# Fitting an antibody Fv to a DUF2526 domain-containing protein

The site on this DUF2526 domain-containing protein poses a problem of mixed chemistry. A short loop and its flanking helices present arginines and acidic residues beside a proline and a tyrosine. A binder must cover the nonpolar surfaces while leaving the charged groups either paired or in water.

Target sequence: MSHLEEVVTRVDAAIKESVIAHMNELLVELSNDPELSREDRYTQQQRLRNTIAHHGRHHQEEVEARREQLTKNGTIL

Starting Fv: VH: EVQLQQSGAELVRAGSSVKMSCKASGYTFTKYLMNWVKQRPGQGLEWIGYIYPKNDYTKYNEKFKGKTTLTVDKSSSTAYMQLRSLTSEDSAVYFCARSLNLEDDWAMAYWGQGTTLTVSS VL: DIQMTQTTSSLSASLGDRVTISCRASQDVKKFLNWYQQKPDGTVSLLIYYASKLQSGVPSRFSGSGSGTDYSLTISNLEQEDIATYFCQQDFSSSWTFGGGTKLEIK

Structure prediction before any mutation:
Amino acid sequence: MSHLEEVVTRVDAAIKESVIAHMNELLVELSNDPELSREDRYTQQQRLRNTIAHHGRHHQEEVEARREQLTKNGTIL
Amino acid sequence: EVQLQQSGAELVRAGSSVKMSCKASGYTFTKYLMNWVKQRPGQGLEWIGYIYPKNDYTKYNEKFKGKTTLTVDKSSSTAYMQLRSLTSEDSAVYFCARSLNLEDDWAMAYWGQGTTLTVSS
Amino acid sequence: DIQMTQTTSSLSASLGDRVTISCRASQDVKKFLNWYQQKPDGTVSLLIYYASKLQSGVPSRFSGSGSGTDYSLTISNLEQEDIATYFCQQDFSSSWTFGGGTKLEIK
Repeated sequence: MSHLEEVVTRVDAAIKESVIAHMNELLVELSNDPELSREDRYTQQQRLRNTIAHHGRHHQEEVEARREQLTKNGTIL
Repeated sequence: EVQLQQSGAELVRAGSSVKMSCKASGYTFTKYLMNWVKQRPGQGLEWIGYIYPKNDYTKYNEKFKGKTTLTVDKSSSTAYMQLRSLTSEDSAVYFCARSLNLEDDWAMAYWGQGTTLTVSS
Repeated sequence: DIQMTQTTSSLSASLGDRVTISCRASQDVKKFLNWYQQKPDGTVSLLIYYASKLQSGVPSRFSGSGSGTDYSLTISNLEQEDIATYFCQQDFSSSWTFGGGTKLEIK
């Protein structure tokens, strides 16, 4: 298994796990990886950044939906 | 005050090998890539490869694989380049150059003075 | 390999002029494009990295621009010390390549 294949596997796993802190840690690791070309690094980092951005937006939408549901049911939190 | 001091000019016979050095000072040797660049007389610049001194990882321009071996001695903060099976095509000035940083920018920020290699038949 | 092309091999200009040196990549290098200066004595130094970032200690009359495949180096208010050959270089791919260089002479 090539180094790039190992990195892709780690990025796939981090995206599936979907924990922002762990994805940010991996972004930093990739920035310090001398065995990864800029092209490959850029590609994998963009995958992580896109997931983080979508996670933040999705989380915000879930919080707003939950607040609306709780207000609709008469629960004040 | 980053400084890269390269070894002196070499005059060598075709078919032999040569090993030149690049002694680094003014920074933490293991934190940055060390590149090597070739310039034939009256010609442009050609990237040979880099070495990461922390773990000895090397990356070569495919054209120079088999011709070139990059090594380091961490205890003396010195990078080495060995060229083998020399021909007249290897006559050039060879530079070592340190990357700006590992993280964001690999531009070659600090350059040695160059080592002139002349290969005689 | 990504080919880097500097179509102008030499350029002559007057002190105080503004000159622009062009560099074209054979494919998108995502702004991972650097500029180097080689003085007549052979000394090489970094001027610009990541297309437009000025290296520490480089005069502000040097600037870089571009994206995708087209990049340029601009020198405003040309000075005698700017006599040199200028090289672009990409560090995006796994094999780094330089342009052929543009030699600048001052009348």

All structures and outcomes here are model predictions, not experimental results. Binder residues carry H: for the heavy chain or L: for the light chain, and target residues have no prefix. Numbering runs sequentially along each chain and follows no antibody scheme.

At the start, H:Y50, H:Y52 and H:Y57 of CDR-H2 gather around the target's P34. CDR-H3 reaches N32, P34, R38 and R41, while the light chain meets R38, E39 and Y42. Each mutant is built on and compared with the reference, the best design so far, which is initially the starting Fv.

## 1. H:L33->S, H:Y57->F and L:F32->A

If these three substitutions were made, predicted binding would probably be compromised. In the reference, H:L33 of CDR-H1 grazes P34, H:Y57 rests against P34 and E35, and L:F32 of CDR-L1 lies against R38. The mutant cannot be placed reliably, so its contacts are unknown. Serine and alanine both remove nonpolar surface, a plausible cost, but no single substitution can be blamed.

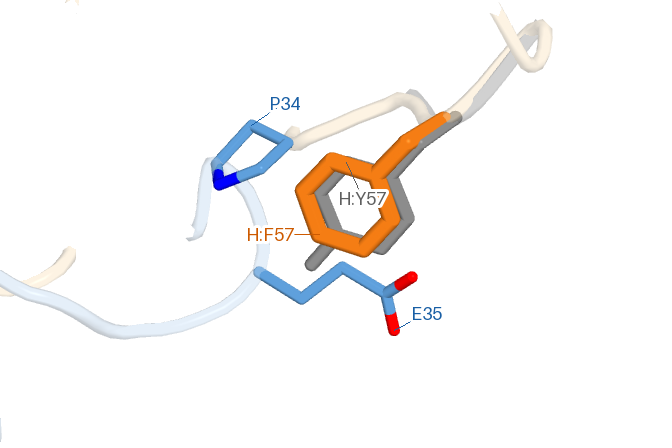
H:Y57->F is shown beside P34 and E35, with the old side chain gray, the new one orange and target residues blue, as in all the close-ups. In every panel, a dashed line is a polar contact in that particular model; the description keeps to bonds found in a majority of the models.

## 2. H:L102->Y, H:E103->I and H:D104->I

In the event of this triple substitution in CDR-H3, affinity is predicted to decrease. H:L102 contacts N32 and P34. Its backbone and that of H:E103 hydrogen-bond to R41, and the backbone of H:D104 bonds to R38. No dependable pose emerges for the mutant. Backbone bonds can survive a side-chain change in principle, but three adjacent replacements may reshape the loop that positions them.

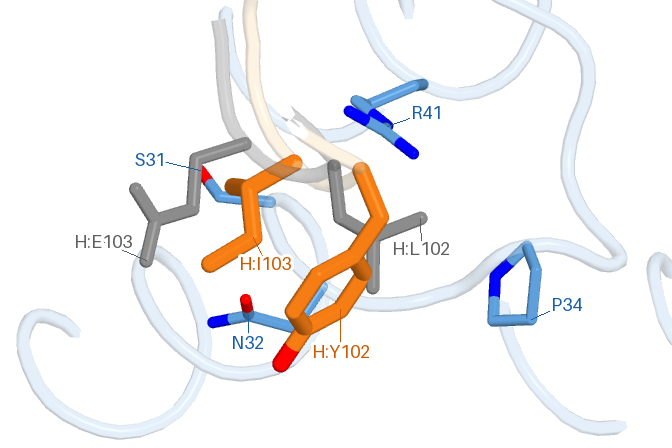
H:E103->I and H:L102->Y appear with target residues S31, N32, P34 and R41.

## 3. H:Y52->V

With H:Y52->V installed, the Fv is expected to prove an inferior binder. The tyrosine lies against P34, and the valine mutant has no well-defined placement. An aromatic face pairs well with a proline ring, and a short, branched valine probably cannot supply the same reach or area.

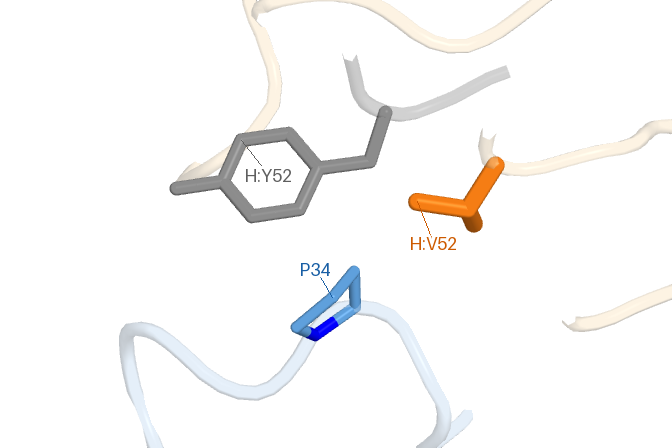
H:Y52->V is shown next to P34.

## 4. H:Y57->F

With H:Y57->F alone, the Fv may well bind just as before, according to the model. Phenylalanine keeps the tyrosine's contacts with P34 and E35, so the hydroxyl appears dispensable. This suggests that mutant 1 suffers from one or both of its other substitutions. Without a gain, the reference keeps its tyrosine.

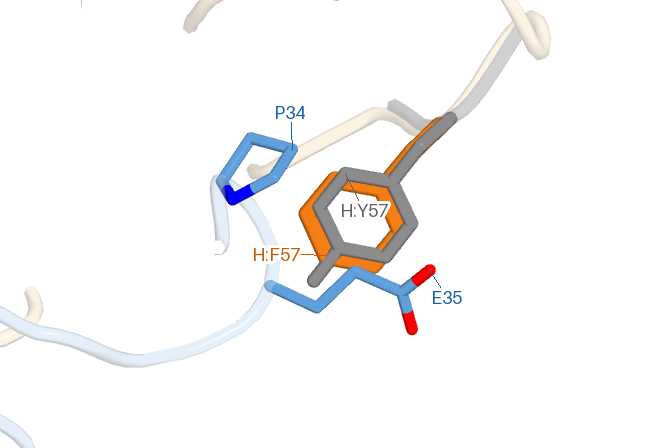
H:Y57->F is shown against P34 and E35.

## 5. H:L102->N

For H:L102->N, the predicted effect is strongly unfavorable for binding. Leucine touches N32 and P34 while its backbone bonds to R41, but with asparagine the model finds no settled pose. The two side chains are similar in size, so a polar amide may be a poor match for this spot beside the proline.

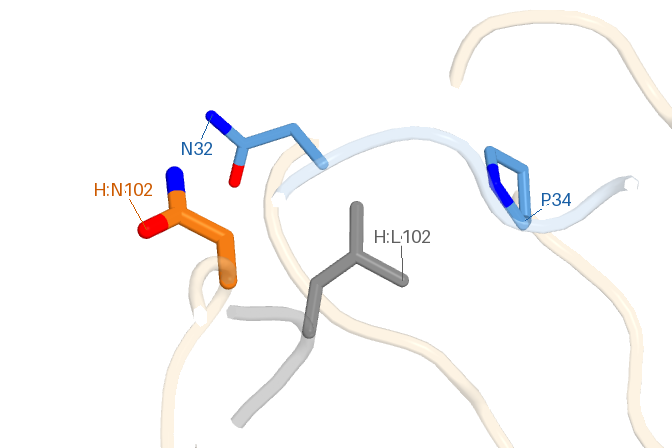
H:L102->N appears with N32 and P34.

## 6. H:L102->P

If H:L102->P were made, modelled binding would probably be severely compromised. The mutant's position is uncertain, and none of the leucine's contacts with N32, P34 or R41 can be confirmed. Proline is nonpolar, but it restricts the backbone and lacks an amide hydrogen, either of which could disturb CDR-H3.

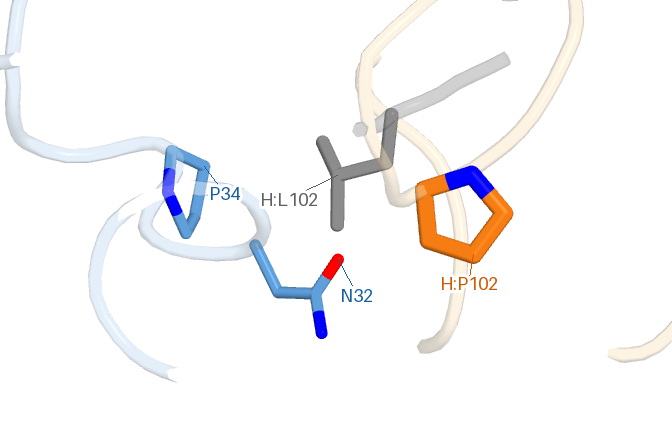
H:L102->P appears with N32 and P34.

## 7. H:Y50->L, H:Y57->N and L:S94->L

In the event of these substitutions, computed affinity will probably decrease. H:Y50 hydrogen-bonds to the backbone of P34, H:Y57 covers P34 and E35, and L:S94 of CDR-L3 only brushes S37. The mutant yields no trustworthy pose. Leucine cannot make the tyrosine's hydrogen bond and asparagine has no ring, so a weakened hold on the target loop is plausible, though the individual effects are not separated.

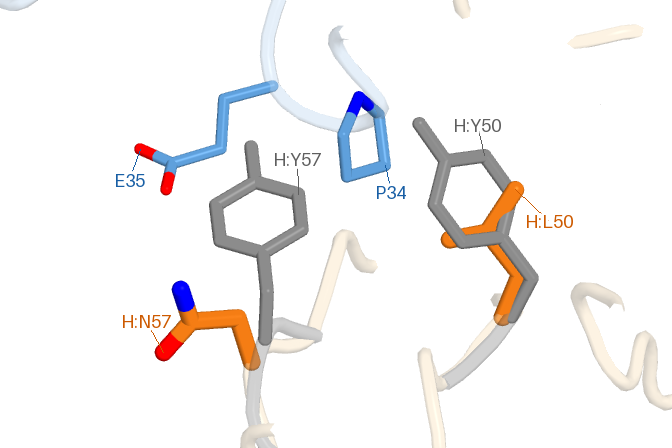
H:Y57->N and H:Y50->L are shown near P34 and E35.

## 8. L:D91->E

With L:D91->E installed, the Fv is predicted to be a far superior binder. The aspartate in CDR-L3 makes only marginal contact with R38, whereas glutamate forms a salt bridge with it. The charge is unchanged, so the extra methylene probably brings the carboxylate within reach of the arginine.

The heavy chain adjusts too: H:W106 gains contact with D33 and loses it with R38, and H:E103 gives up its backbone hydrogen bond to R41. This mutant becomes the reference.

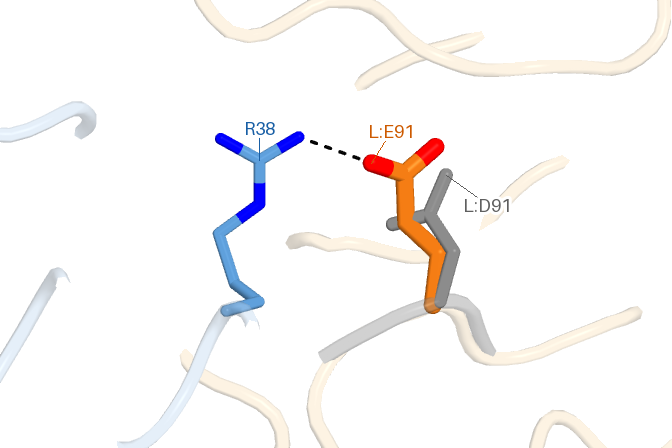
L:D91->E is shown with R38.

## 9. H:L33->G, H:L102->V and L:S94->L

With these three substitutions, the Fv may well bind much less avidly, the model suggests. In the new reference, H:L33, H:L102 and L:S94 only skim P34, N32 and S37, respectively. The mutant has no reliable placement. Such light contacts do not explain so large a loss, which may instead involve the shape of the binder's own loops.

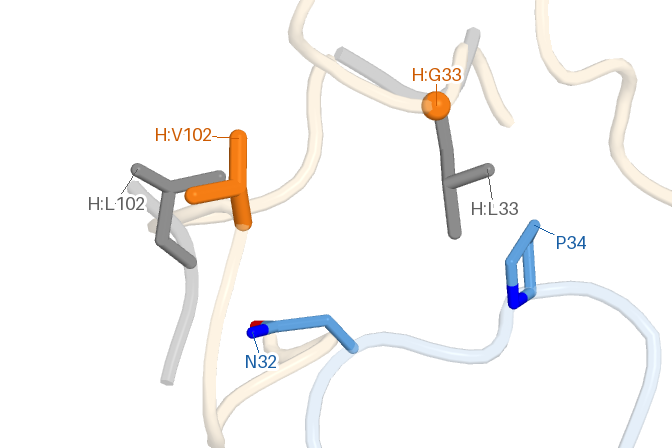
H:L102->V and H:L33->G appear near N32 and P34.

## 10. H:L102->G

For H:L102->G alone, the computed effect is strongly unfavorable for binding. The leucine makes only slight contact with N32, yet the glycine mutant cannot be positioned with confidence. The contacts offer little explanation. Glycine may loosen CDR-H3 in this particular sequence context.

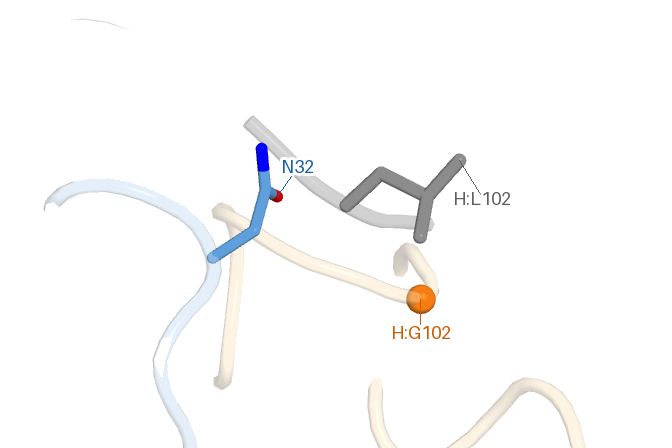
H:L102->G is shown beside N32.

## 11. H:D104->I, L:E91->D and L:S95->A

If these substitutions were made, predicted binding would probably be greatly compromised. In the reference, R38 meets both the backbone of H:D104 and the carboxylate of L:E91, while L:S95 has no steady partner on the target. The mutant's pose is unresolved. Returning to aspartate undoes the gain of mutant 8 and is the natural suspect, although the other substitutions may contribute.

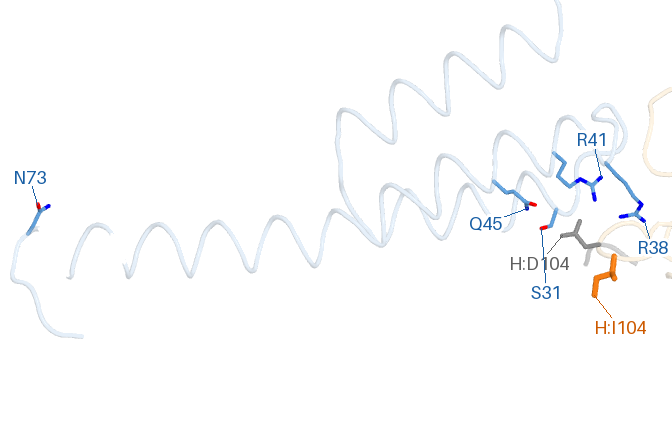
H:D104->I appears with S31, R38, R41, Q45 and N73.

## 12. H:L102->G, L:Q55->H and L:F92->W

In the event of this combination, affinity is expected to increase. H:G102 grazes N32 as leucine does, and L:55 in CDR-L2 makes no lasting target contact with either side chain. In CDR-L3, L:W92 retains the phenylalanine's backbone-to-backbone hydrogen bonding with R38 and E39 and its packing against R38, E39 and Y42.

The larger indole may cover that patch more fully, but no mutant isolates it. Notice that the glycine predicted to be so costly in mutant 10 is accommodated here, so its effect depends on context. All three substitutions enter the reference.

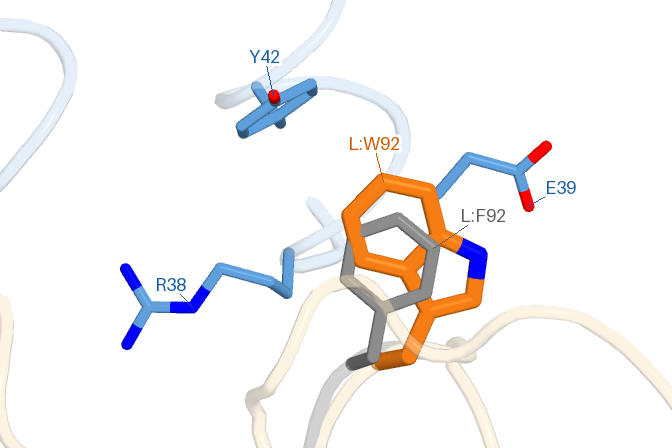
L:F92->W is shown against R38, E39 and Y42.

## 13. H:N101->A, H:D104->Y and H:D105->S

With these CDR-H3 substitutions installed, the Fv is predicted to prove a superior binder. In the current reference, H:D104 touches S31 and engages R38 through a backbone hydrogen bond and a salt bridge, whereas tyrosine merely brushes R38. H:101 has no steady target contact before or after, and H:105 stays at the fringe of R38.

The contacts do not explain the gain, since a salt bridge is lost. With L:E91 already paired to R38, removing nearby carboxylates might ease the crowding of negative charge. The three substitutions are carried forward together into the reference.

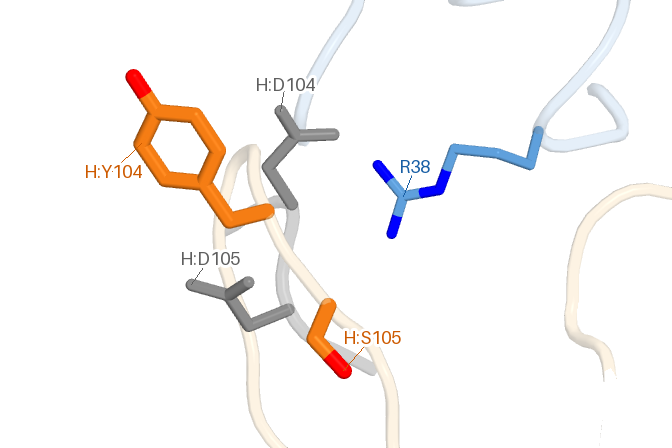
H:D104->Y and H:D105->S appear beside R38.

## 14. H:L33->Y, L:F32->W and L:S93->G

With these substitutions, the Fv may well bind far less avidly in the model. H:Y33 turns a glancing contact with P34 into packing and a hydrogen bond to its backbone. L:W32 keeps the phenylalanine's contact with R38 but loses Y42, and L:G93 skims E39 as well as S37.

Elsewhere, H:G102 gains a backbone hydrogen bond to R38, and H:W106 comes to rest against that arginine. However, H:Y57 loses P34, and H:E103 loses both its backbone bond to R38 and its salt bridge with R49. The larger rings may shift the interface, so that the new contacts cost more than they return.

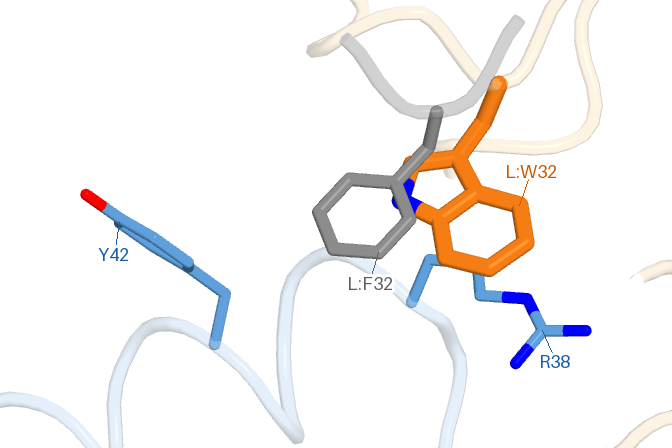
L:F32->W is shown with R38 and Y42.

## 15. H:Y52->L, L:F32->R and L:E91->D

For this trio, the predicted effect is strongly unfavorable for binding. The reference has H:Y52 against P34, L:F32 against R38 and Y42, and L:E91 paired with R38. The mutant finds no convincing pose. Each substitution carries a chemical risk: leucine removes a ring, arginine brings positive charge near R38, and aspartate shortens the acid's reach. Their shares of the loss are unknown.

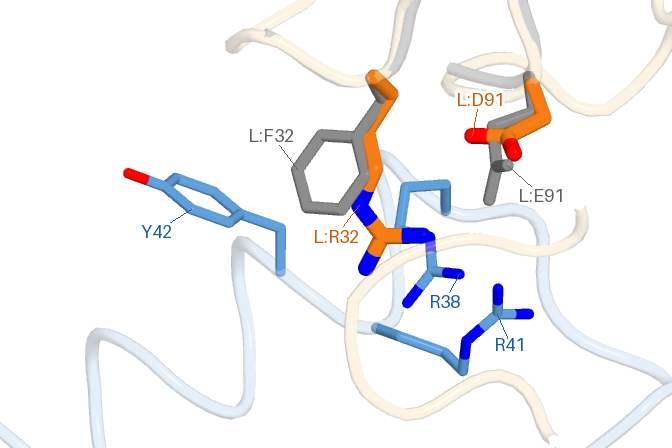
L:F32->R and L:E91->D appear with R38, R41 and Y42.

## 16. H:Y57->F

If H:Y57->F were made in this reference, predicted binding would probably be essentially untouched. Either ring lies against P34 and E35. Together with mutant 4, this suggests that the hydroxyl adds little in either background. The reference is unchanged.

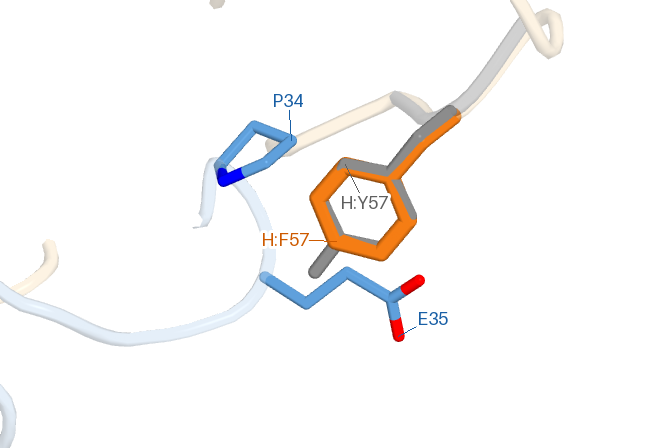
H:Y57->F is shown beside P34 and E35.

## 17. L:E91->Y

In the event of L:E91->Y, modelled affinity will probably fall sharply. Glutamate forms the salt bridge with R38, and the tyrosine mutant has no dependable pose. Aromatic rings can stack with arginine, but this position seems to need a carboxylate at the right distance, and the ring may also be too bulky.

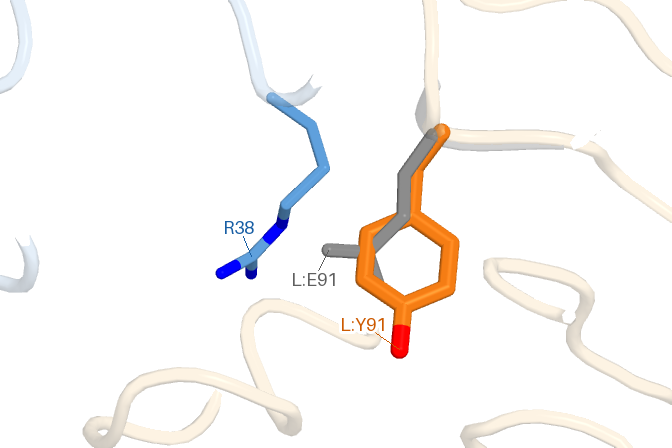
L:E91->Y appears with R38.

## 18. H:Y57->I, L:K30->R and L:E91->Q

With these substitutions installed, the Fv is expected to prove a far inferior binder. In the reference, H:Y57 covers P34 and E35, L:K30 of CDR-L1 leans on Y42, and L:E91 pairs with R38. The mutant cannot be placed with any certainty. Glutamine keeps glutamate's length without its charge, so losing the salt bridge is a likely factor, but the other substitutions prevent a clean test.

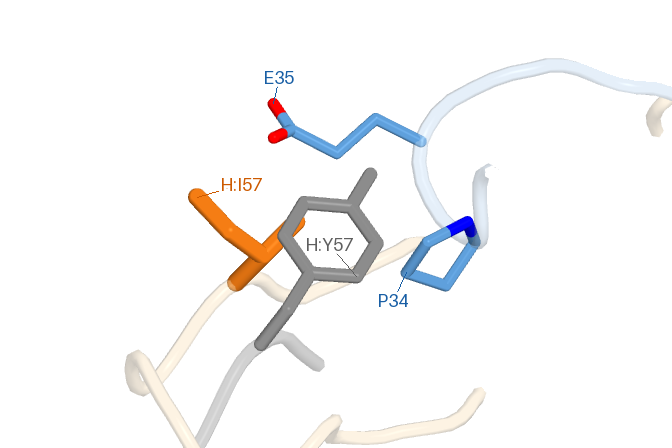
H:Y57->I is shown near P34 and E35.

## What the target wants from a binder

The best design overall is mutant 13, which has a confidently modelled interface and is predicted to bind far better than the start. It carries H:N101->A, H:L102->G, H:D104->Y, H:D105->S, L:Q55->H, L:D91->E and L:F92->W.

Final Fv: VH: EVQLQQSGAELVRAGSSVKMSCKASGYTFTKYLMNWVKQRPGQGLEWIGYIYPKNDYTKYNEKFKGKTTLTVDKSSSTAYMQLRSLTSEDSAVYFCARSLAGEYSWAMAYWGQGTTLTVSS VL: DIQMTQTTSSLSASLGDRVTISCRASQDVKKFLNWYQQKPDGTVSLLIYYASKLHSGVPSRFSGSGSGTDYSLTISNLEQEDIATYFCQQEWSSSWTFGGGTKLEIK

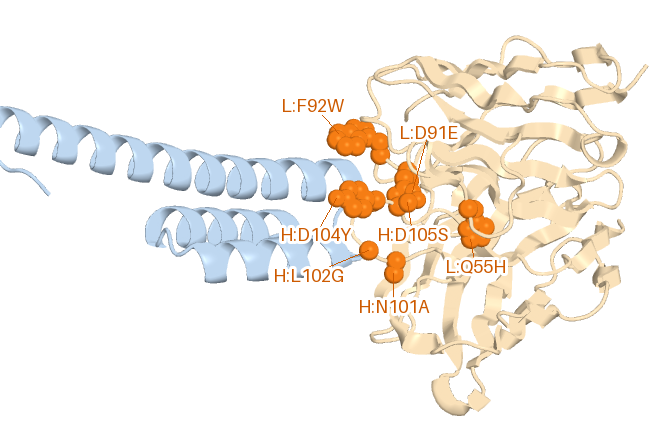
The whole final complex is shown with the target pale blue, the binder pale orange and the side chains that differ from the start as orange spheres.

The predictions most clearly favor glutamate at L:91, charged and long enough to pair with R38. Around it they favor aromatic side chains: L:F32 against R38 and Y42, and L:W92 against R38, E39 and Y42, with its backbone bonded to R38 and E39. L:K30 adds contact with Y42.

At P34, the favored arrangement is another aromatic cluster. H:Y52 lies against the proline, H:Y50 hydrogen-bonds to its backbone, and either tyrosine or phenylalanine serves at H:57. H:W106 spans N32, D33, P34 and R41, while H:E103 bonds to R38 through its backbone and pairs with R49. Several of these roles rest on modelled contacts and are never tested singly.

The predictions argue against aspartate or tyrosine at L:91, valine at H:52, and lone changes of H:L102 to asparagine, proline or glycine, although glycine is accepted in combination. They also caution against adding bulk at H:33 and L:32 together, where new contacts come with the loss of established ones.